# Changing a minibinder against ribonuclease H

The target was ribonuclease H from Actinomycetota, an enzyme that cleaves the RNA of RNA–DNA hybrids. All structures and binding effects here were computed rather than measured, and may be mistaken.

Target sequence: MSAQRVVVATDGSCLRNPGPGGWAWAAEDGRHGSGGHDNTTNNLMELRAVYELLGAFPEDTPLLIQADSMYVINIFTRWLDGWRAKGWKTTSKKPVLNREAIEMIASRLEGRDIRWEHVKGHAGHVLNERVDTLARAAATAVRDASGAE

Starting 68-residue binder: SDSVWAGMYDVFEVETPAGEIVVVLVRDDPDGGPDAVRVVILLPDGSKRRFRLPSRSLVPRVVEEVIR

The binder's first strand paired with the target's S34–G36 strand through backbone hydrogen bonds from Y9 and V11. In the preceding loop, binder W5 and M8 rested against the target helix bearing R48. Binder L25, V40 and L42 covered target A141–A145, while binder K48 and R50 reached the backbone near the target's C-terminus. Each step changed the working design, the best so far.

## Step 1: V4P

Binder V4, in the N-terminal loop, touched target E100. With proline there, predicted binding was stronger, and the change was kept. P4 also reached target A101 and M104, and binder W5 gained target L47. The rigid ring may have settled the loop against this largely nonpolar patch.

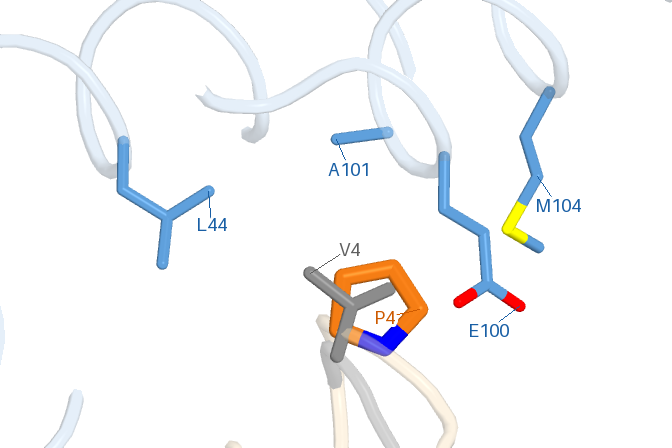
V4P near target E100, A101 and M104, with the old side chain gray, the new one orange and target residues blue. Throughout, dashed lines are the polar contacts of just the one model drawn; the text goes by what most predictions agree on, which may be fewer bonds.

## Step 2: P4R+G7I

Binder P4 lay against target E100, A101 and M104, while G7 grazed target G36 and H37. The pair was predicted to be strongly deleterious and was dropped. No reliable bound arrangement emerged. Either losing proline or replacing a flexible glycine with a branched residue could have distorted the loop.

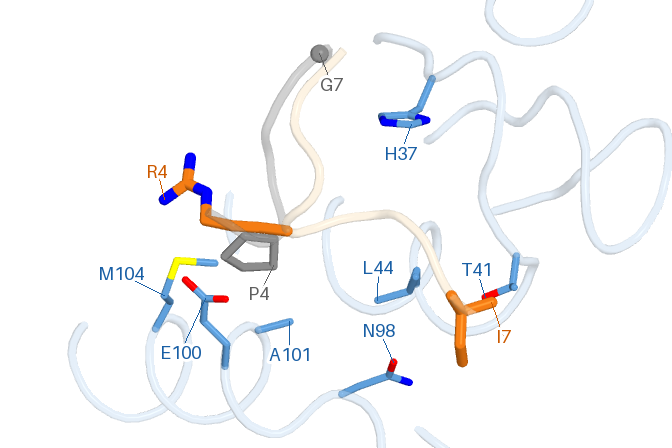
P4R+G7I with target residues including H37, E100 and M104.

## Step 3: Y9W+D10G+L58D

Binder Y9 paired with target G36 and touched V142, D10 sat near the like-charged target E52, and helix residue L58 had no lasting target contact. Predicted binding became stronger, so all three changes were carried forward. W9 kept the pairing and the V142 contact, G10 only brushed target S34 and G35, and D58 stayed clear. Relief of charge repulsion was a plausible cause, though it was not isolated.

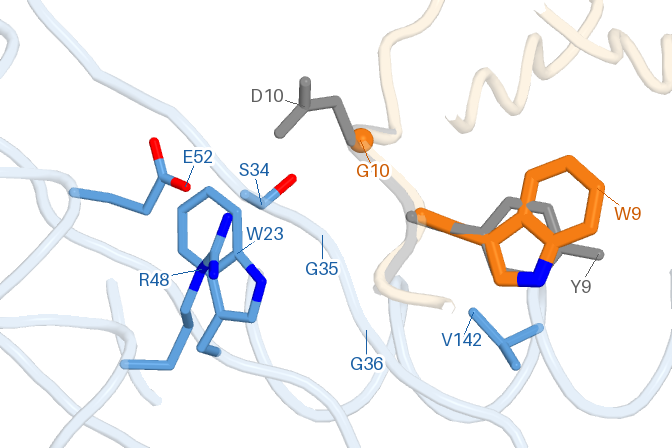
Y9W+D10G near target S34–G36, E52 and V142.

## Step 4: W9Y+V26I

Binder W9 met target G36 and V142, whereas second-strand V26 made no persistent target contact. Weaker predicted binding left the working design unchanged. Y9 preserved both contacts and I26 added none, so the contacts did not explain the loss.

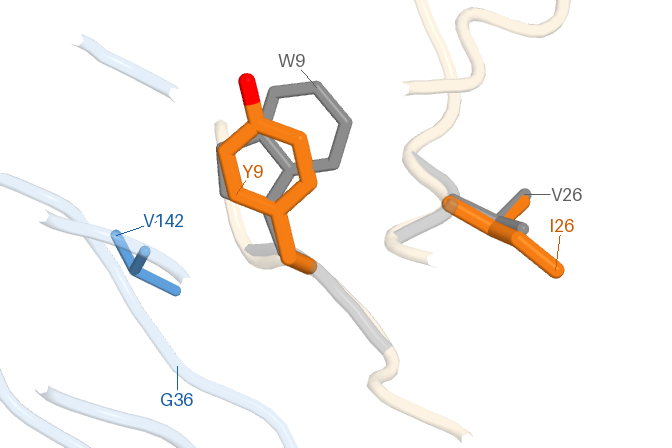
W9Y+V26I with target G36 and V142.

## Step 5: M8F+V23A

Binder M8 nestled among target G36, H37, M45 and R48, and V23 skimmed target A141. Together the changes were predicted to be deleterious and were discarded. F8 traded G36 for L44, and A23 still skimmed A141. A rigid ring may have fitted less well than methionine, or alanine may have loosened the binder's own sheet.

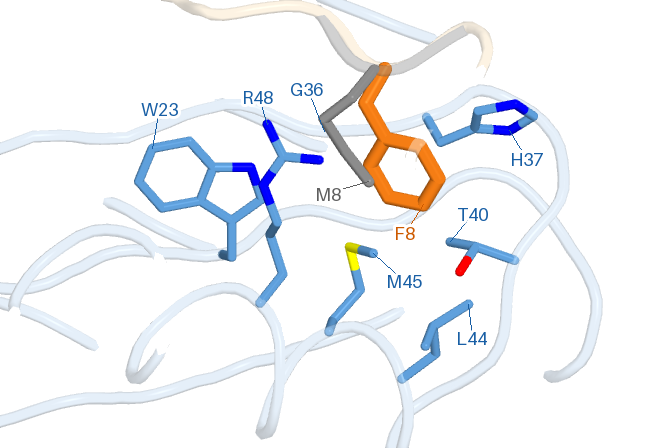
M8F beside target H37, L44, M45 and R48.

## Step 6: W5G+R50V

Binder W5 spread across target L44, L47, R48, Y51, A101 and M104, while R50 hydrogen-bonded to the backbone of target A145 and G147. Predicted binding was far weaker, and neither change was kept. The complex could no longer be modelled with confidence, perhaps because both ends of the interface lost support at once.

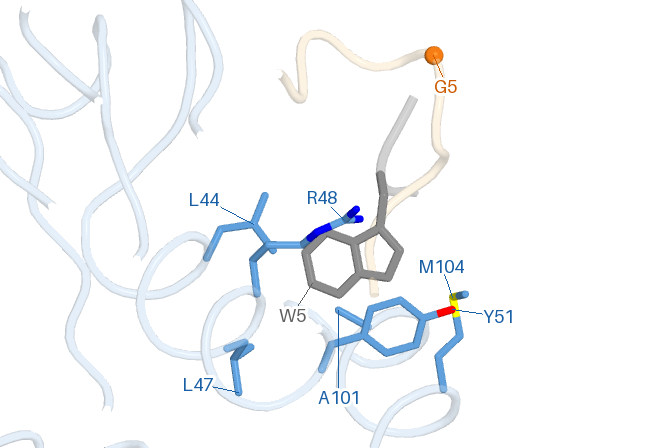
W5G laid onto the earlier design's pose, near target L44, R48, Y51 and M104.

## Step 7: G10H+R38E

Binder G10 made only glancing contact with target S34 and G35, and third-strand R38 had no stable target partner. The pair was predicted to be beneficial and joined the working design. H10 lay against target W23 and E52 and hydrogen-bonded to the latter, although binder V11 lost target A138. With E38 off the interface, histidine filling the gap beside the acid seemed the likelier, but unproven, cause.

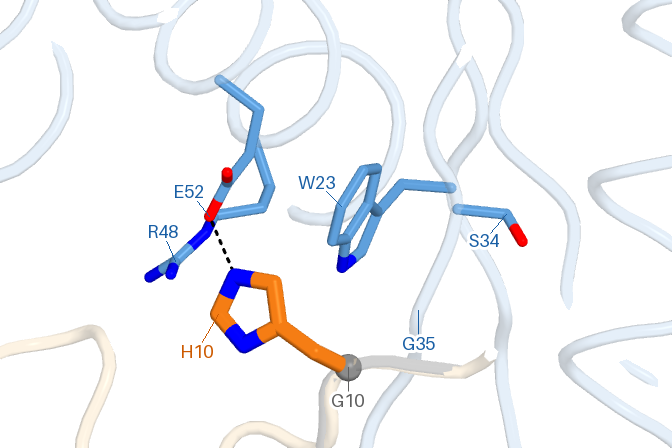
G10H near target W23, S34 and E52.

## Step 8: D2N

Binder D2, near the N-terminus, scarcely reached target E100. Predicted binding was essentially unchanged, and aspartate stayed. N2 was just as peripheral, probably too distant for the lost charge to matter.

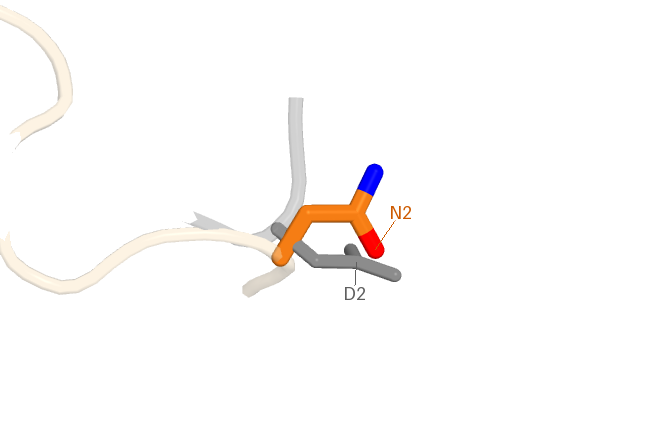
D2N, with no target residue close enough to draw.

## Step 9: W9H+V11L+R27H

Binder W9 and V11 paired with target G36 and S34, and R27 formed a salt bridge with target D38. This combination gave weaker predicted binding and was set aside. Strand pairing survived, but L11 lost a further hydrogen bond to S34 and shifted from G35 to A138. H27 no longer reached D38, and binder L25 left target A145 as L42 gained it. The broken salt bridge was one possible cause among several.

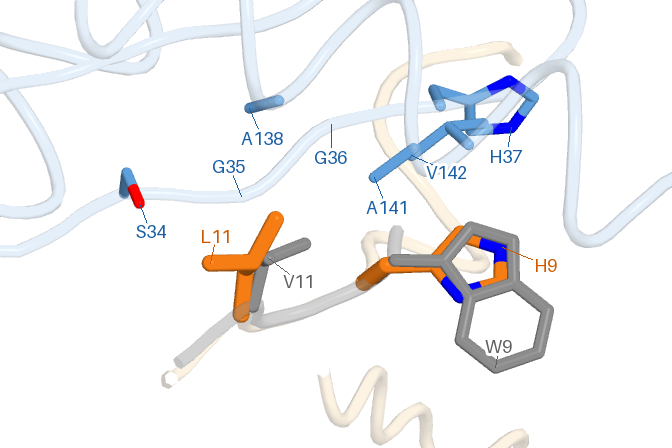
W9H+V11L near target S34, G36, A138 and V142.

## Step 10: A6I+L42S

Binder A6 hydrogen-bonded through its backbone to target H37, and L42 rested on target A141 and D144. The prediction was for weaker binding, so both were retained. I6 kept its bond, but S42 lost contact, and binder K48 lost its hydrogen bonds to target D144 and A145. Serine was probably too small and polar to cover this helix face.

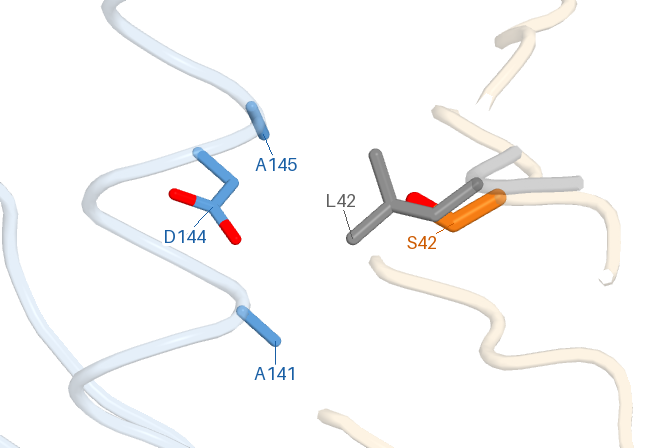
L42S opposite target A141, D144 and A145.

## Step 11: P4V+W9Y

Binder P4 touched target E100, A101 and M104, and W9 lay on target G36 and V142. Restoring both starting residues was predicted to be neutral and was not adopted. V4 touched only E100, Y9 kept the pairing and V142, and binder W5 lost target L47. Proline's earlier advantage thus seemed to depend on context, and tyrosine alone may not have caused the loss in step 4.

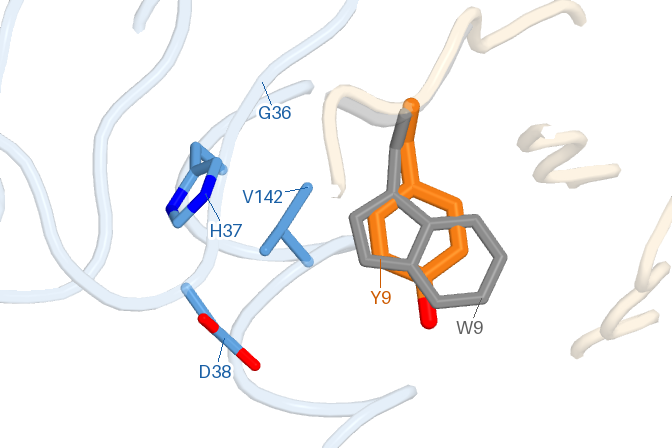
W9Y with target G36, H37, D38 and V142.

## Step 12: T16D+E64R

Neither binder T16, in the first strand, nor E64, in the helix, held a target contact. Predicted binding was stronger after the changes, and both were kept. The new residues also stayed off the target, but binder R50 gained a salt bridge with target E149. Any benefit was presumably indirect, perhaps through the binder's fold or charge distribution.

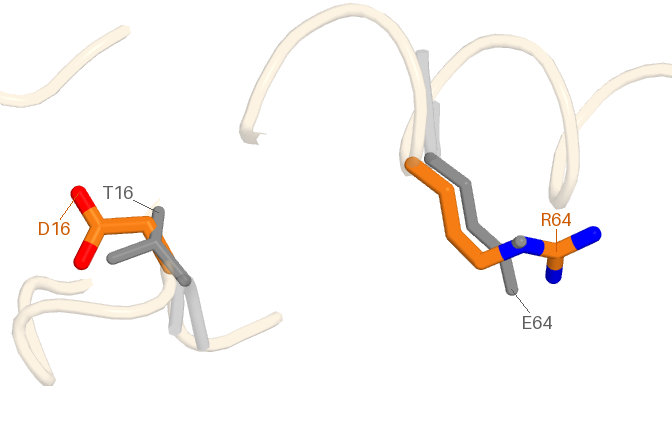
T16D+E64R, with no target residue near enough to show.

## Step 13: W5H

Binder W5 covered the patch formed by target L44, L47, R48, Y51, A101 and M104. Histidine left predicted binding about the same, and tryptophan remained. H5 touched Y51 and M104, and both H5 and the binder's P4 backbone hydrogen-bonded to target R48. These polar bonds may have offset the smaller nonpolar surface.

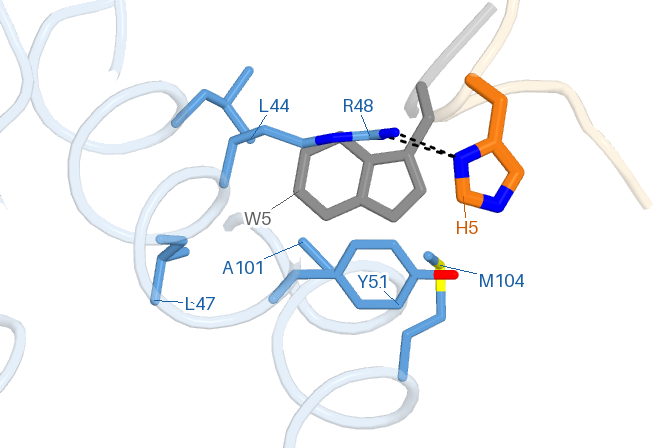
W5H beside target R48, Y51 and M104.

## Step 14: M8F+V11F+L25I

Binder M8 sat against target G36, H37, M45 and R48, V11 paired with target S34, and L25 touched target A141, V142 and A145. Predicted binding became much weaker, and the set was dropped. No dependable placement of the binder was found. Two added rings may have crowded the strand pairing, though no single change could be blamed.

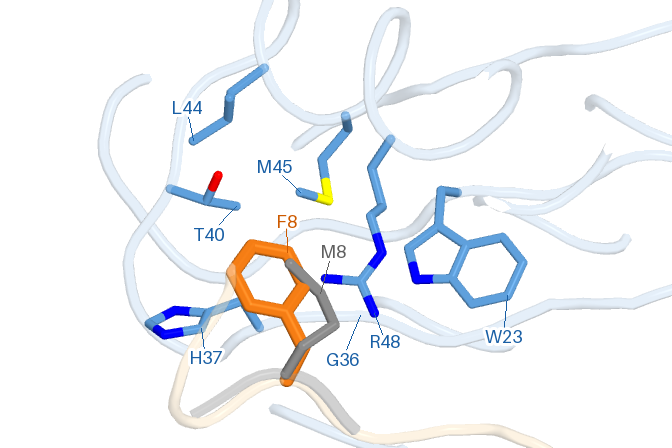
M8F with target G36, H37, M45 and R48.

## Step 15: R50K

Binder R50 hydrogen-bonded to the target A145 backbone and formed a salt bridge with E149. Lysine was predicted to be neutral, so arginine stayed. K50 lost both interactions and merely brushed A145. They apparently added little, which cast doubt on the salt bridge as the explanation for step 12.

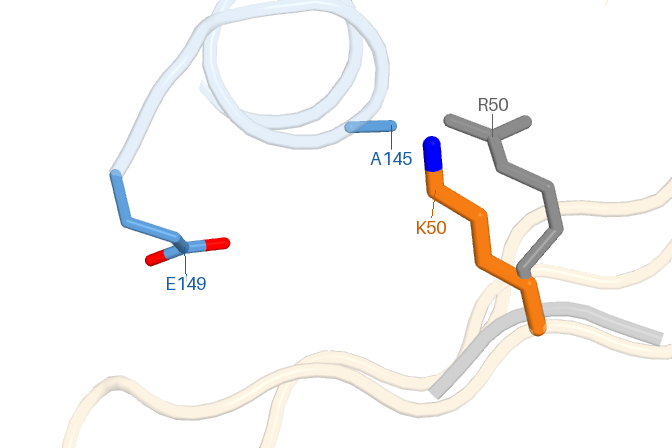
R50K near target A145 and E149.

## Step 16: M8W

Binder M8 lay between target G36 and H37 on one side and M45 and R48 on the other. Tryptophan was predicted to be strongly deleterious and was not kept. W8 additionally touched target W23 and L44, while binder R50 lost its salt bridge. Despite the wider contact, the bulky ring probably strained the fit, consistent with both steps containing F8.

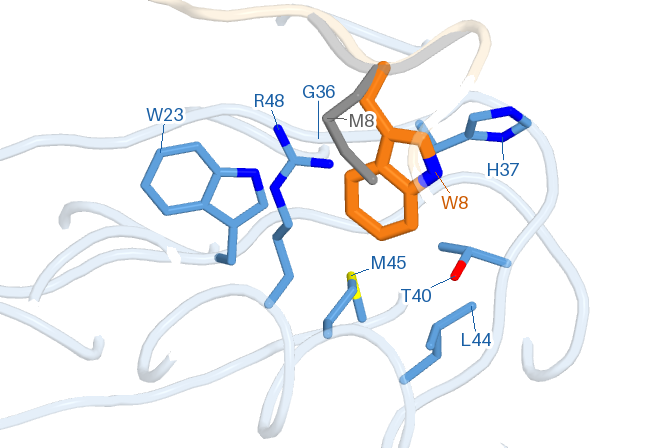
M8W among target W23, H37, L44, M45 and R48.

## Step 17: A6Q+L42Y+R50M

Binder A6 bonded to target H37, L42 touched target A141 and D144, and R50 engaged target A145 and E149. Predicted binding weakened, and the working design stood. Q6 kept its backbone bond, and Y42 added hydrogen bonds to the A141 and A145 backbone, but M50 hardly reached the target. Binder V11 lost one bond to target S34, and L25 lost target A145, suggesting that the sheet had shifted.

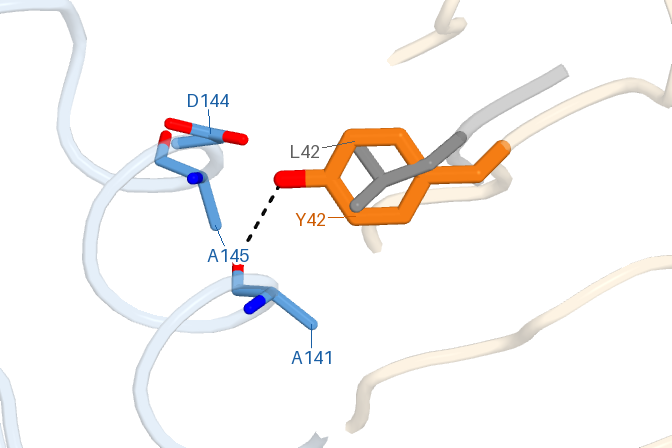
L42Y against target A141, D144 and A145.

## Step 18: A6S+R27N+K48L

Binder A6 bonded to target H37, R27 paired with target D38, and K48 hydrogen-bonded to the backbone of target D144, A145 and G147. Far weaker predicted binding ruled out the set. S6 kept its bond, but N27 lost the salt bridge, L48 touched only target A148, and binder L42 left target D144. Removing two positive charges from partners rich in oxygen probably cost the most.

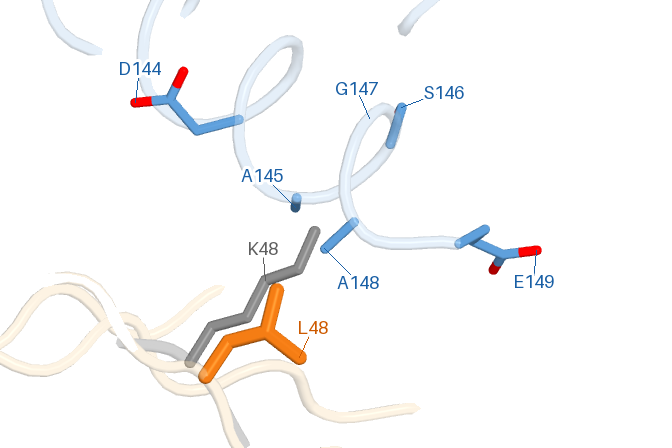
K48L beside target residues D144–E149.

## What the predictions favored

The best design came from step 12 and carried V4P+Y9W+D10H+T16D+R38E+L58D+E64R. Its interface was modelled confidently, and its predicted binding was much stronger than at the start.

Final binder: SDSPWAGMWHVFEVEDPAGEIVVVLVRDDPDGGPDAVEVVILLPDGSKRRFRLPSRSDVPRVVREVIR

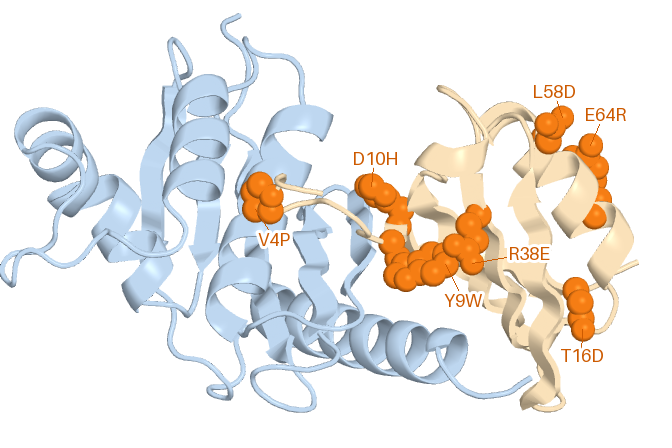
The final complex, with the target pale blue, the binder pale orange and side chains differing from the start shown as orange spheres.

The predictions favored a binder strand paired with target S34–G36, with tryptophan or tyrosine at binder position 9, histidine at 10 facing target W23 and E52, and compact valine at 11. In the binder's loop, they favored flexible methionine at 8 and a ring at 5, either tryptophan or histidine. Proline at 4 helped early, but valine was later tolerated.

On the target's A141–A145 face, the favored design used binder L25, V40 and L42 for nonpolar cover. Binder R27 met target D38, K48 bonded to the backbone at the helix end, and position 50 accepted arginine or lysine. Support for the leucines, V11, R27 and K48 came only from combined changes.

The clearest thing to avoid was a bulky aromatic at binder position 8. The predictions also argued, less directly, against an acid facing target E52, stripping binder positions 5 and 50 together, and losing the charges of binder R27 and K48.